This page covers a minibinder of 72 residues designed against a nitroreductase domain-containing protein from Alphaproteobacteria; the target sequence may be one domain of that protein.

Target sequence: MELMDALRTRRAVRVFTGEPVDDITVEELVGAAVLAPSAVNLQPWAFAIVRGTERLHALSAEASRYALAHLPAGSPLATHVADPAFEIFHGAAALVVICAIDGERQSSEDCCLAGENFMLAAHAKGLGTCWIGLSRAWLNDPSVKAELGIPADWHPTAPIVLGHPSALPAPTPRKKIRIVWCR

Starting binder sequence: GMQEEVETLKEKYQDFKDRLYGKGEDMSDEEIDKLLNDALDVYKKYGEDSKEVRELYKEMMDFFIDLLFNKN

Folding the sequences together gives this model.
């Protein structure tokens, strides 16, 4: 896939077939992520990977309960997240969490660049991804990190689900571009 | 009745999307909260008895979770 085609056609995918993504493919996508630029080439990222639709489904309930506890009680979104049918990870085959290895803002920015590389590379391979921002607070909880085996000094920054798309999403609308040609 | 309330909700939801994307308007937290509560009110009234209402509610809640928390 040509680069400009990948940029035009990449979408957040939320409907997956349930087929696994093999470890070699996940490693190739991580290999694309680490090609992102970083401040002083420090490459301040690390990767926590949860594999398997069944494992991720079990974690979905934990992540949803955590998210629910941080939404206003009785609010519409809280009601929806509380529904047993809610799937925060959309039944994806894997969750790839790009973590900053320190607490610096620039390291968080660098992880976001790695995340975009990851998502574009997945799309170019015919895979789907979605950044699950709703799960980030849960992933950063010290007890959750301990449960998942994520080092205490890593900072989950880009939680991205990965899987085989079962449907192609509609194009995401884009607003008018705001440009100032500075004097 | 139900049909009128459902159609009004659909119109409000479509108007919200048209203003957000078509007109490029910035939508306030208050406008988002109002639309979310309108959807919840319809869902509480008719959700047990109407598949259409359950599907619309799910679509709207998924849209706003993505708007507020996820990246598209």

The complexes are predicted structures, and every statement about binding rests on a computed score for the modelled interface, not on a measurement.

The first design carried E59K + N70D + N72D, and it scored above the starting sequence. Residue 59, in the binder's helix 3, had no steady target contact before or after. The other two sit in the loop that ends the chain. N70 had touched the target's I132 and hydrogen-bonded to the backbone of G133 and L134; D70 kept the G133 bond and added a salt bridge with the target's R14. N72 had hydrogen-bonded to R14, while D72 bonded to the backbone of A12. Negative charge probably suits this arginine-bearing surface, but the three mutations were not separated. All three went into the parent sequence.

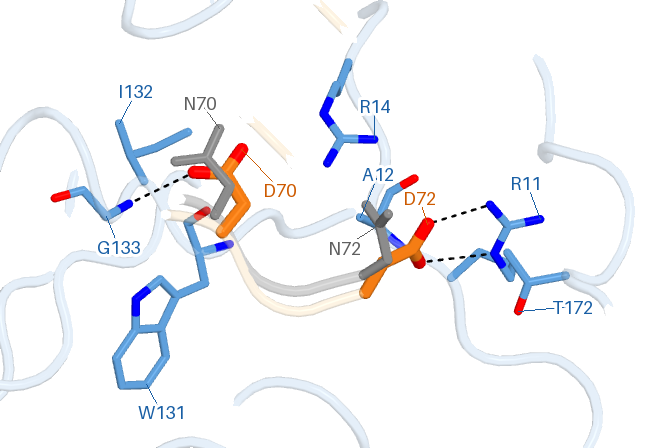
Close-up of N70D and N72D, with the old side chains in gray, the new ones in orange and target residues R11, A12, R14, W131, I132, G133 and T172 in blue. In every panel, a dashed line is a polar contact in that particular model; a bond that most other predictions lack is treated as absent in the text.

The next design had one mutation, N37Y, in the binder's helix 2. Computed binding went up, and Y37 joined the parent sequence. N37 had made only marginal contact with the target's P76, whereas Y37 lay against both S75 and P76. A larger, aromatic side chain probably covers this proline-containing stretch better than a small polar one.

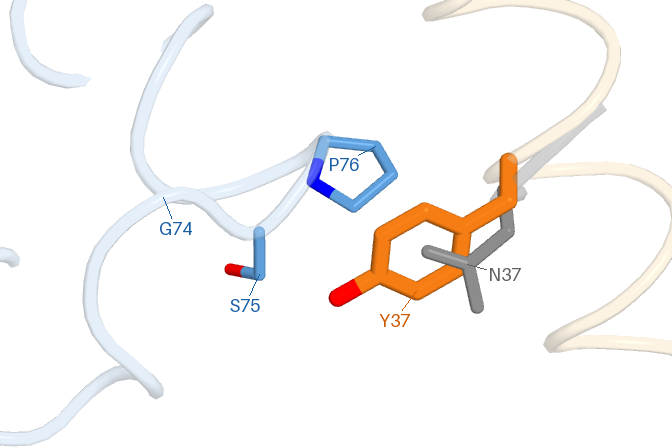
Close-up of N37Y with target residues G74, S75 and P76.

L40W, one turn further along helix 2, came next. The modelled interaction got weaker, so L40 stayed. The tryptophan still reached the target's P76 and T79, just as the leucine had. The losses were around it: binder residues Y43, K58 and M61 gave up contacts with T79, H80 and L77 respectively. The extra bulk may have disturbed its neighbors, at a cost that a few new contacts elsewhere did not cover.

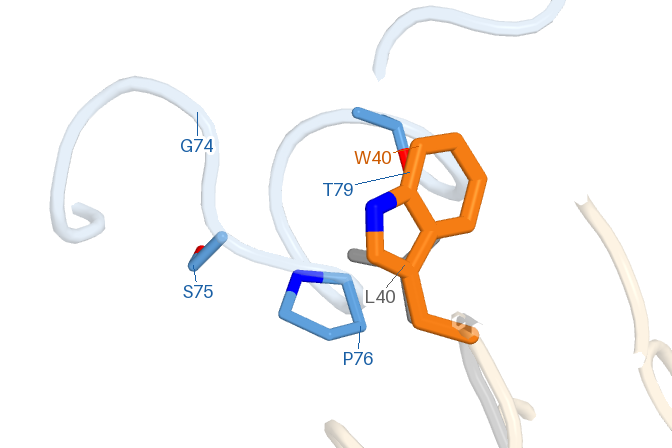
Close-up of L40W with target residues G74, S75, P76 and T79.

K58R, in helix 3, left the score about where it was, and the parent sequence kept its lysine. Both side chains rested against the target's H80. Both are also long and positively charged, which probably explains why the swap made so little difference.

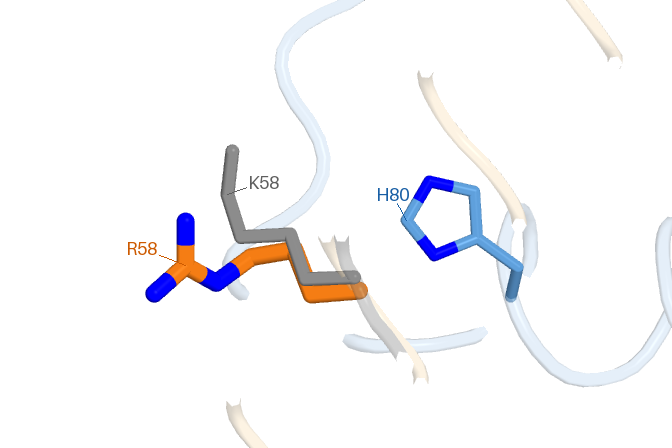
Close-up of K58R with target residue H80.

Y43H returned to helix 2, and the design scored below the parent sequence, which was left unchanged. Y43 had covered the target's T79; H43 had no steady target contact, and K58 lost its hold on H80 as well. A new hydrogen bond from the binder's Y57 to T79 did not make up for this. Histidine is smaller than tyrosine, and probably too small to fill the same space.

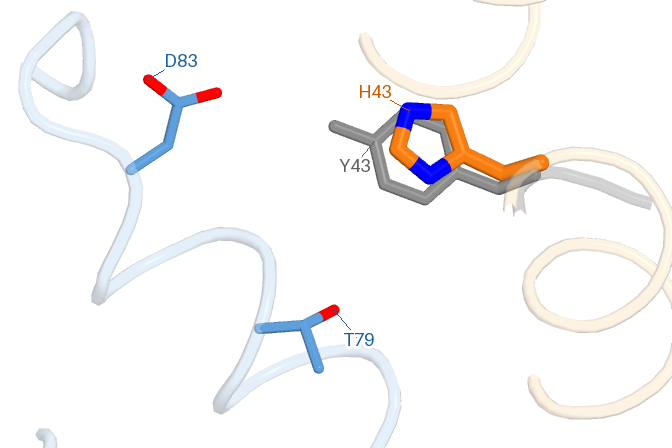
Close-up of Y43H with target residues T79 and D83.

With L36M, also in helix 2, computed binding rose, and M36 was carried forward. L36 had touched only the target's P76, while M36 touched both P76 and L77. Two helix 3 residues gained contacts too, Y57 with P76 and I65 with L77. Methionine is as nonpolar as leucine but longer and more flexible, which may have helped it reach both residues.

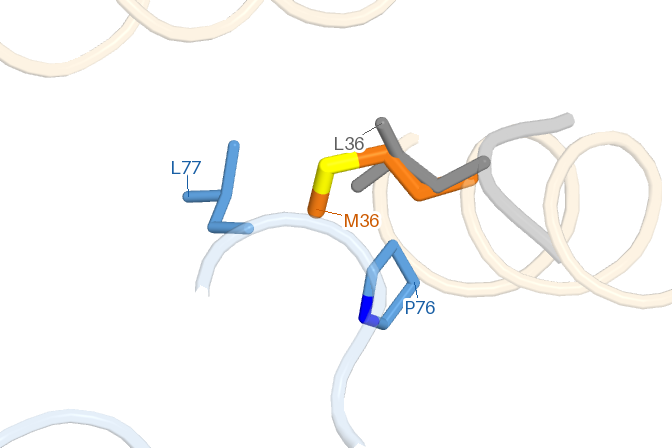
Close-up of L36M with target residues P76 and L77.

Y37K + K44Q + K58V were then tried together, and the score fell below that of the parent sequence, so none was kept. K37 lost the contact with the target's S75 and had only a slight one left with P76. Q44 gave up a weak contact with G74, while V58 still lay against H80. The clearest loss was at position 37, where a charged lysine probably covers proline less well than tyrosine does, but the combination cannot assign the blame.

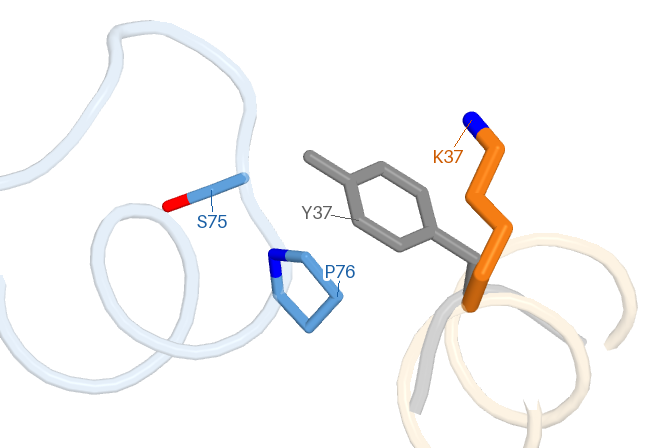
Close-up of Y37K with target residues S75 and P76.

Y37N on its own put back the starting residue, and this time the score hardly moved; Y37 stayed in the parent sequence. The asparagine lost S75 but still touched the target's P76, and the binder's D72 picked up a contact with R11. The earlier gain from N37Y therefore did not reappear as an equal loss. The background had changed in between, with M36 now next door, so the worth of Y37 may depend on its surroundings.

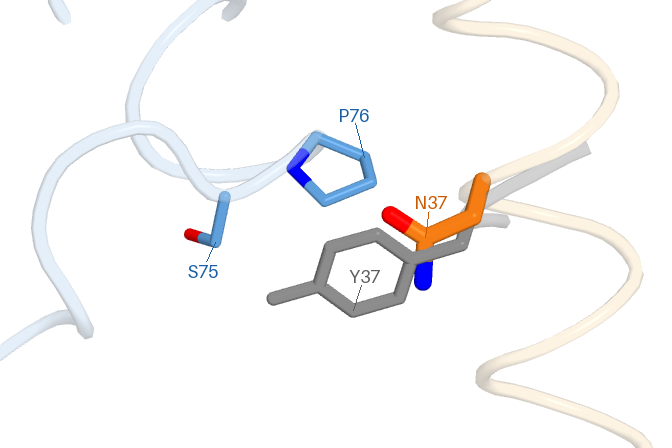
Close-up of Y37N with target residues S75 and P76.

M36F tested an aromatic residue beside Y37. The modelled interaction weakened, and M36 was retained. F36 kept the target's P76 but lost L77. Further off, in the loop between helices 1 and 2, the binder's D26 lost its salt bridges with K175 and R178, and the backbone of G24 lost a hydrogen bond to R178. The rigid ring may fit less well here than flexible methionine, though the contacts do not show why the distant loop changed.

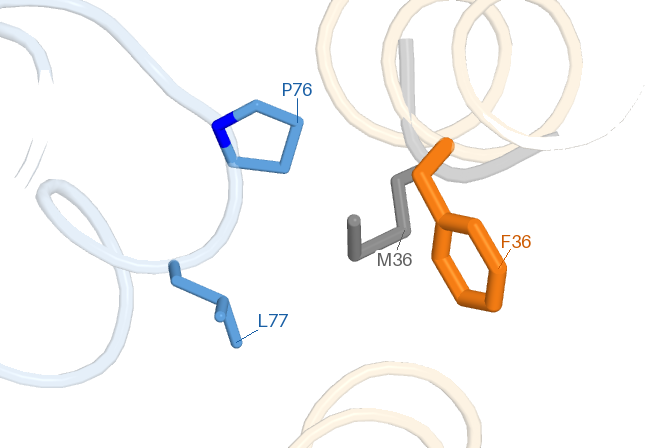
Close-up of M36F with target residues P76 and L77.

D66S, near the end of helix 3, removed a negative charge that had formed a salt bridge with the target's R14. Scores nevertheless went above those of the parent sequence, and S66 was adopted. The serine made only slight contact with R14, but D72 now formed a salt bridge with that arginine, in place of its earlier one with R10. D70 also remained paired with R14, so the charge at position 66 may have been dispensable. The contacts alone do not explain why losing it was an improvement.

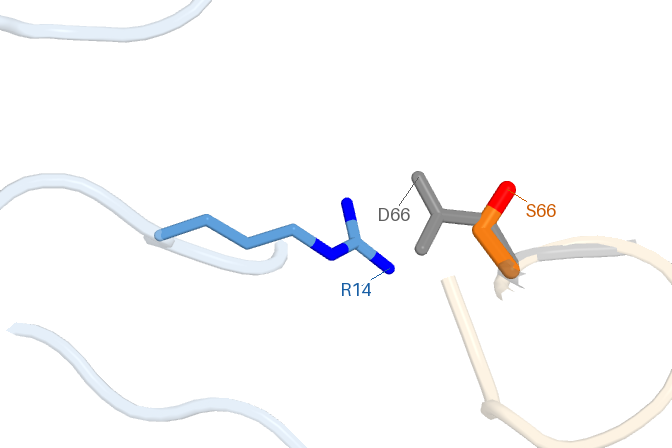
Close-up of D66S with target residue R14.

L40I + L68M + D70N followed, and computed binding dropped a long way; the parent sequence stood. I40 kept the target's P76 but lost T79, which Y43 lost too. M68 gained a contact with L77. N70 still bonded to the backbone of G133, and now of L134, but without its charge it could not keep the salt bridge with R14. That loss may have mattered, though any of the three mutations could have contributed.

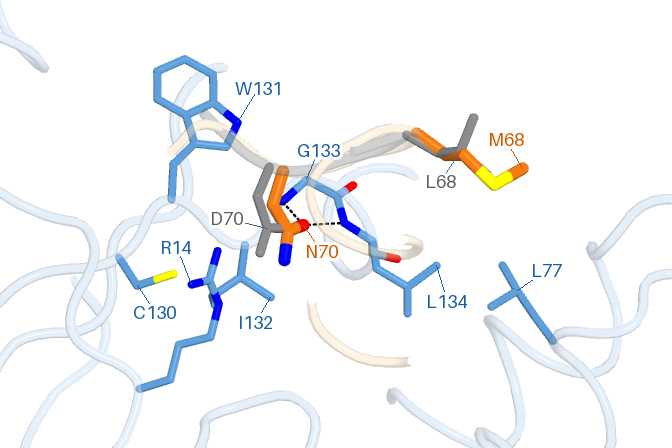
Close-up of L68M and D70N with target residues R14, L77, C130, W131, I132, G133 and L134.

Y57R + D62N + F69M, all in helix 3, also scored far below the parent sequence, and were dropped. R57 lost its contacts with the target's P76, including a hydrogen bond to the backbone, and kept only H80. N62 preserved the hydrogen bond to H80. M69 still touched G133 and L134, but the bond between the backbones of residue 69 and G133 was gone. Losing two aromatic side chains at once may have hurt, but their shares cannot be separated.

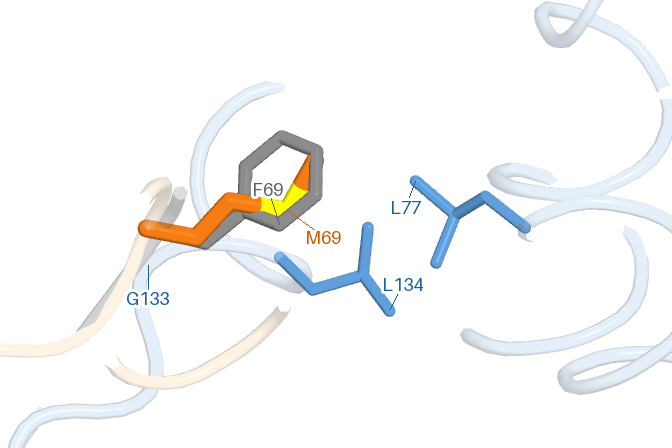
Close-up of F69M with target residues L77, G133 and L134.

M36L + Y37N + D72N returned three positions to their starting residues. The modelled interaction became much weaker, and the parent sequence was kept. L36 still touched the target's P76 and L77, but Y57 and I65 lost the contacts they had gained when M36 arrived. N72 exchanged the salt bridge with R14 for a hydrogen bond, as expected for a side chain without charge. Y37N had been nearly neutral alone, so the fall more likely came from the other two mutations or from the combination.

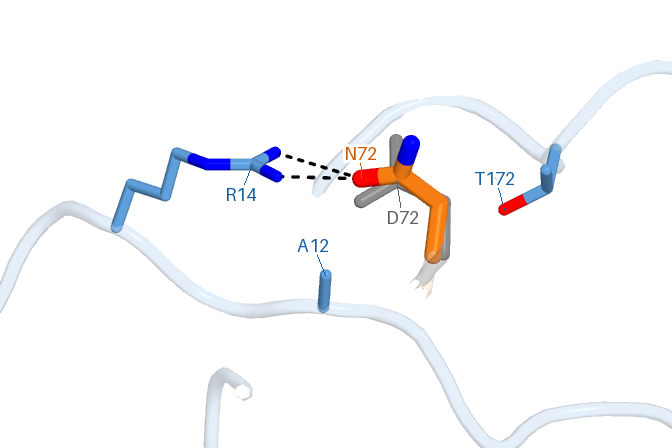
Close-up of D72N with target residues A12, R14 and T172.

G24Q + M36T + M61V took the score far down, and the parent sequence did not change. Q24, in the loop after helix 1, actually gained contacts with the target's K175 and K176. T36, however, lost L77, and V61 exchanged P76 for L77 while keeping H80. Both replacements are smaller than methionine, which probably left the nonpolar patch less well covered, whatever the loop gained.

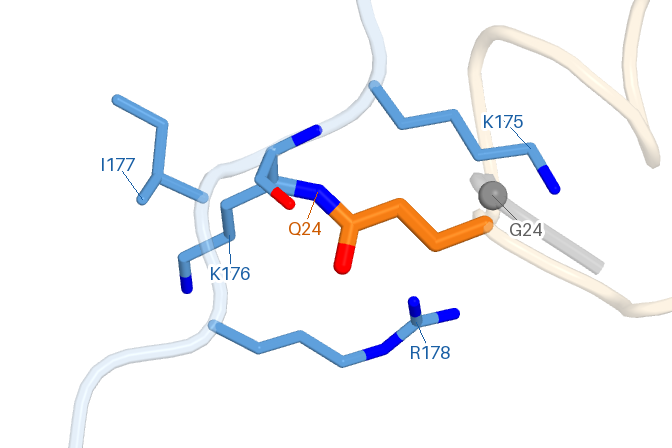
Close-up of G24Q with target residues K175, K176, I177 and R178.

D62M + L68I + K71L gave another large drop in computed binding, so the parent sequence remained in place. M62 lost the hydrogen bond to the target's H80, which a nonpolar side chain cannot make. I68, like L68, had little contact with L77, and L71 still lay against W131. D72 moved from R10 and R14 back to A12. The lost polar contacts are a plausible cause, but the mutations were not tested apart.

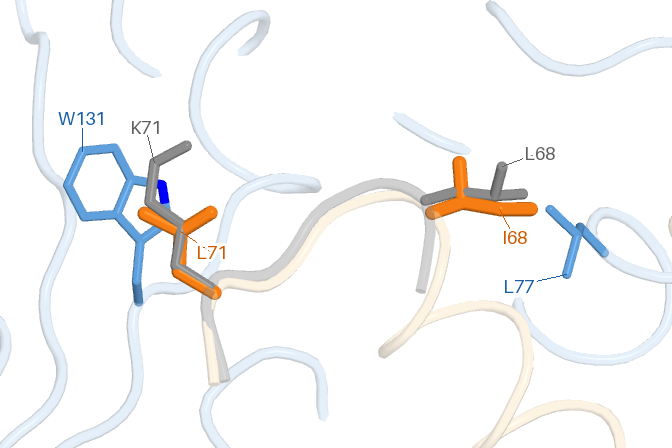
Close-up of L68I and K71L with target residues L77 and W131.

The best design overall was the parent sequence as it stood after D66S. It carries L36M, N37Y, E59K, D66S, N70D and N72D, and it scored far above the starting sequence.

Best binder sequence: GMQEEVETLKEKYQDFKDRLYGKGEDMSDEEIDKLMYDALDVYKKYGEDSKEVRELYKKMMDFFISLLFDKD

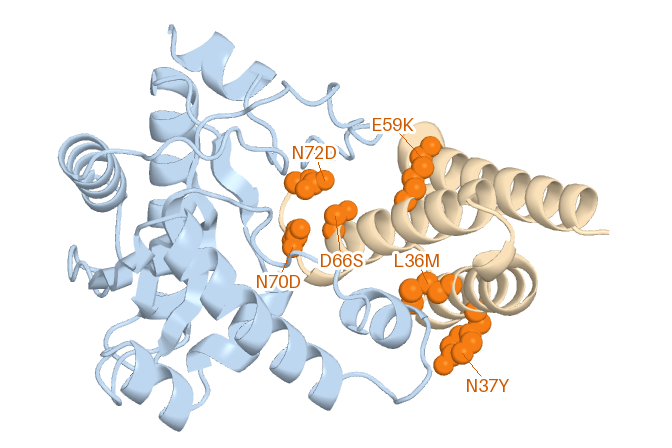
The whole complex, with the target in pale blue, the binder in pale orange and the side chains that differ from the start as orange spheres.

The predictions favor a binder that covers the target's nonpolar patch around P76, L77 and T79 with helix 2. Position 36 favors methionine: leucine scored lower, phenylalanine lower again than methionine, and threonine appeared only in a poor combination. Leucine at 40 was preferred to tryptophan, and tyrosine at 43 to histidine. Tyrosine at 37 helped once but later scored about the same as asparagine, so it is a mild preference at most.

On helix 3, a long positive side chain at 58 suits H80, with lysine and arginine equivalent. Y57, M61, D62 and F69 make contacts worth keeping, though they were changed only in combinations. Serine was favored over aspartate at 66.

In the end loop, aspartates at 70 and 72 can pair with the target's R14. Designs that returned either one to asparagine scored much lower, but always alongside other mutations. The predictions advise against oversized rings at 36 and 40, loss of the tyrosine at 43, and the assumption that every extra charge near R14 helps.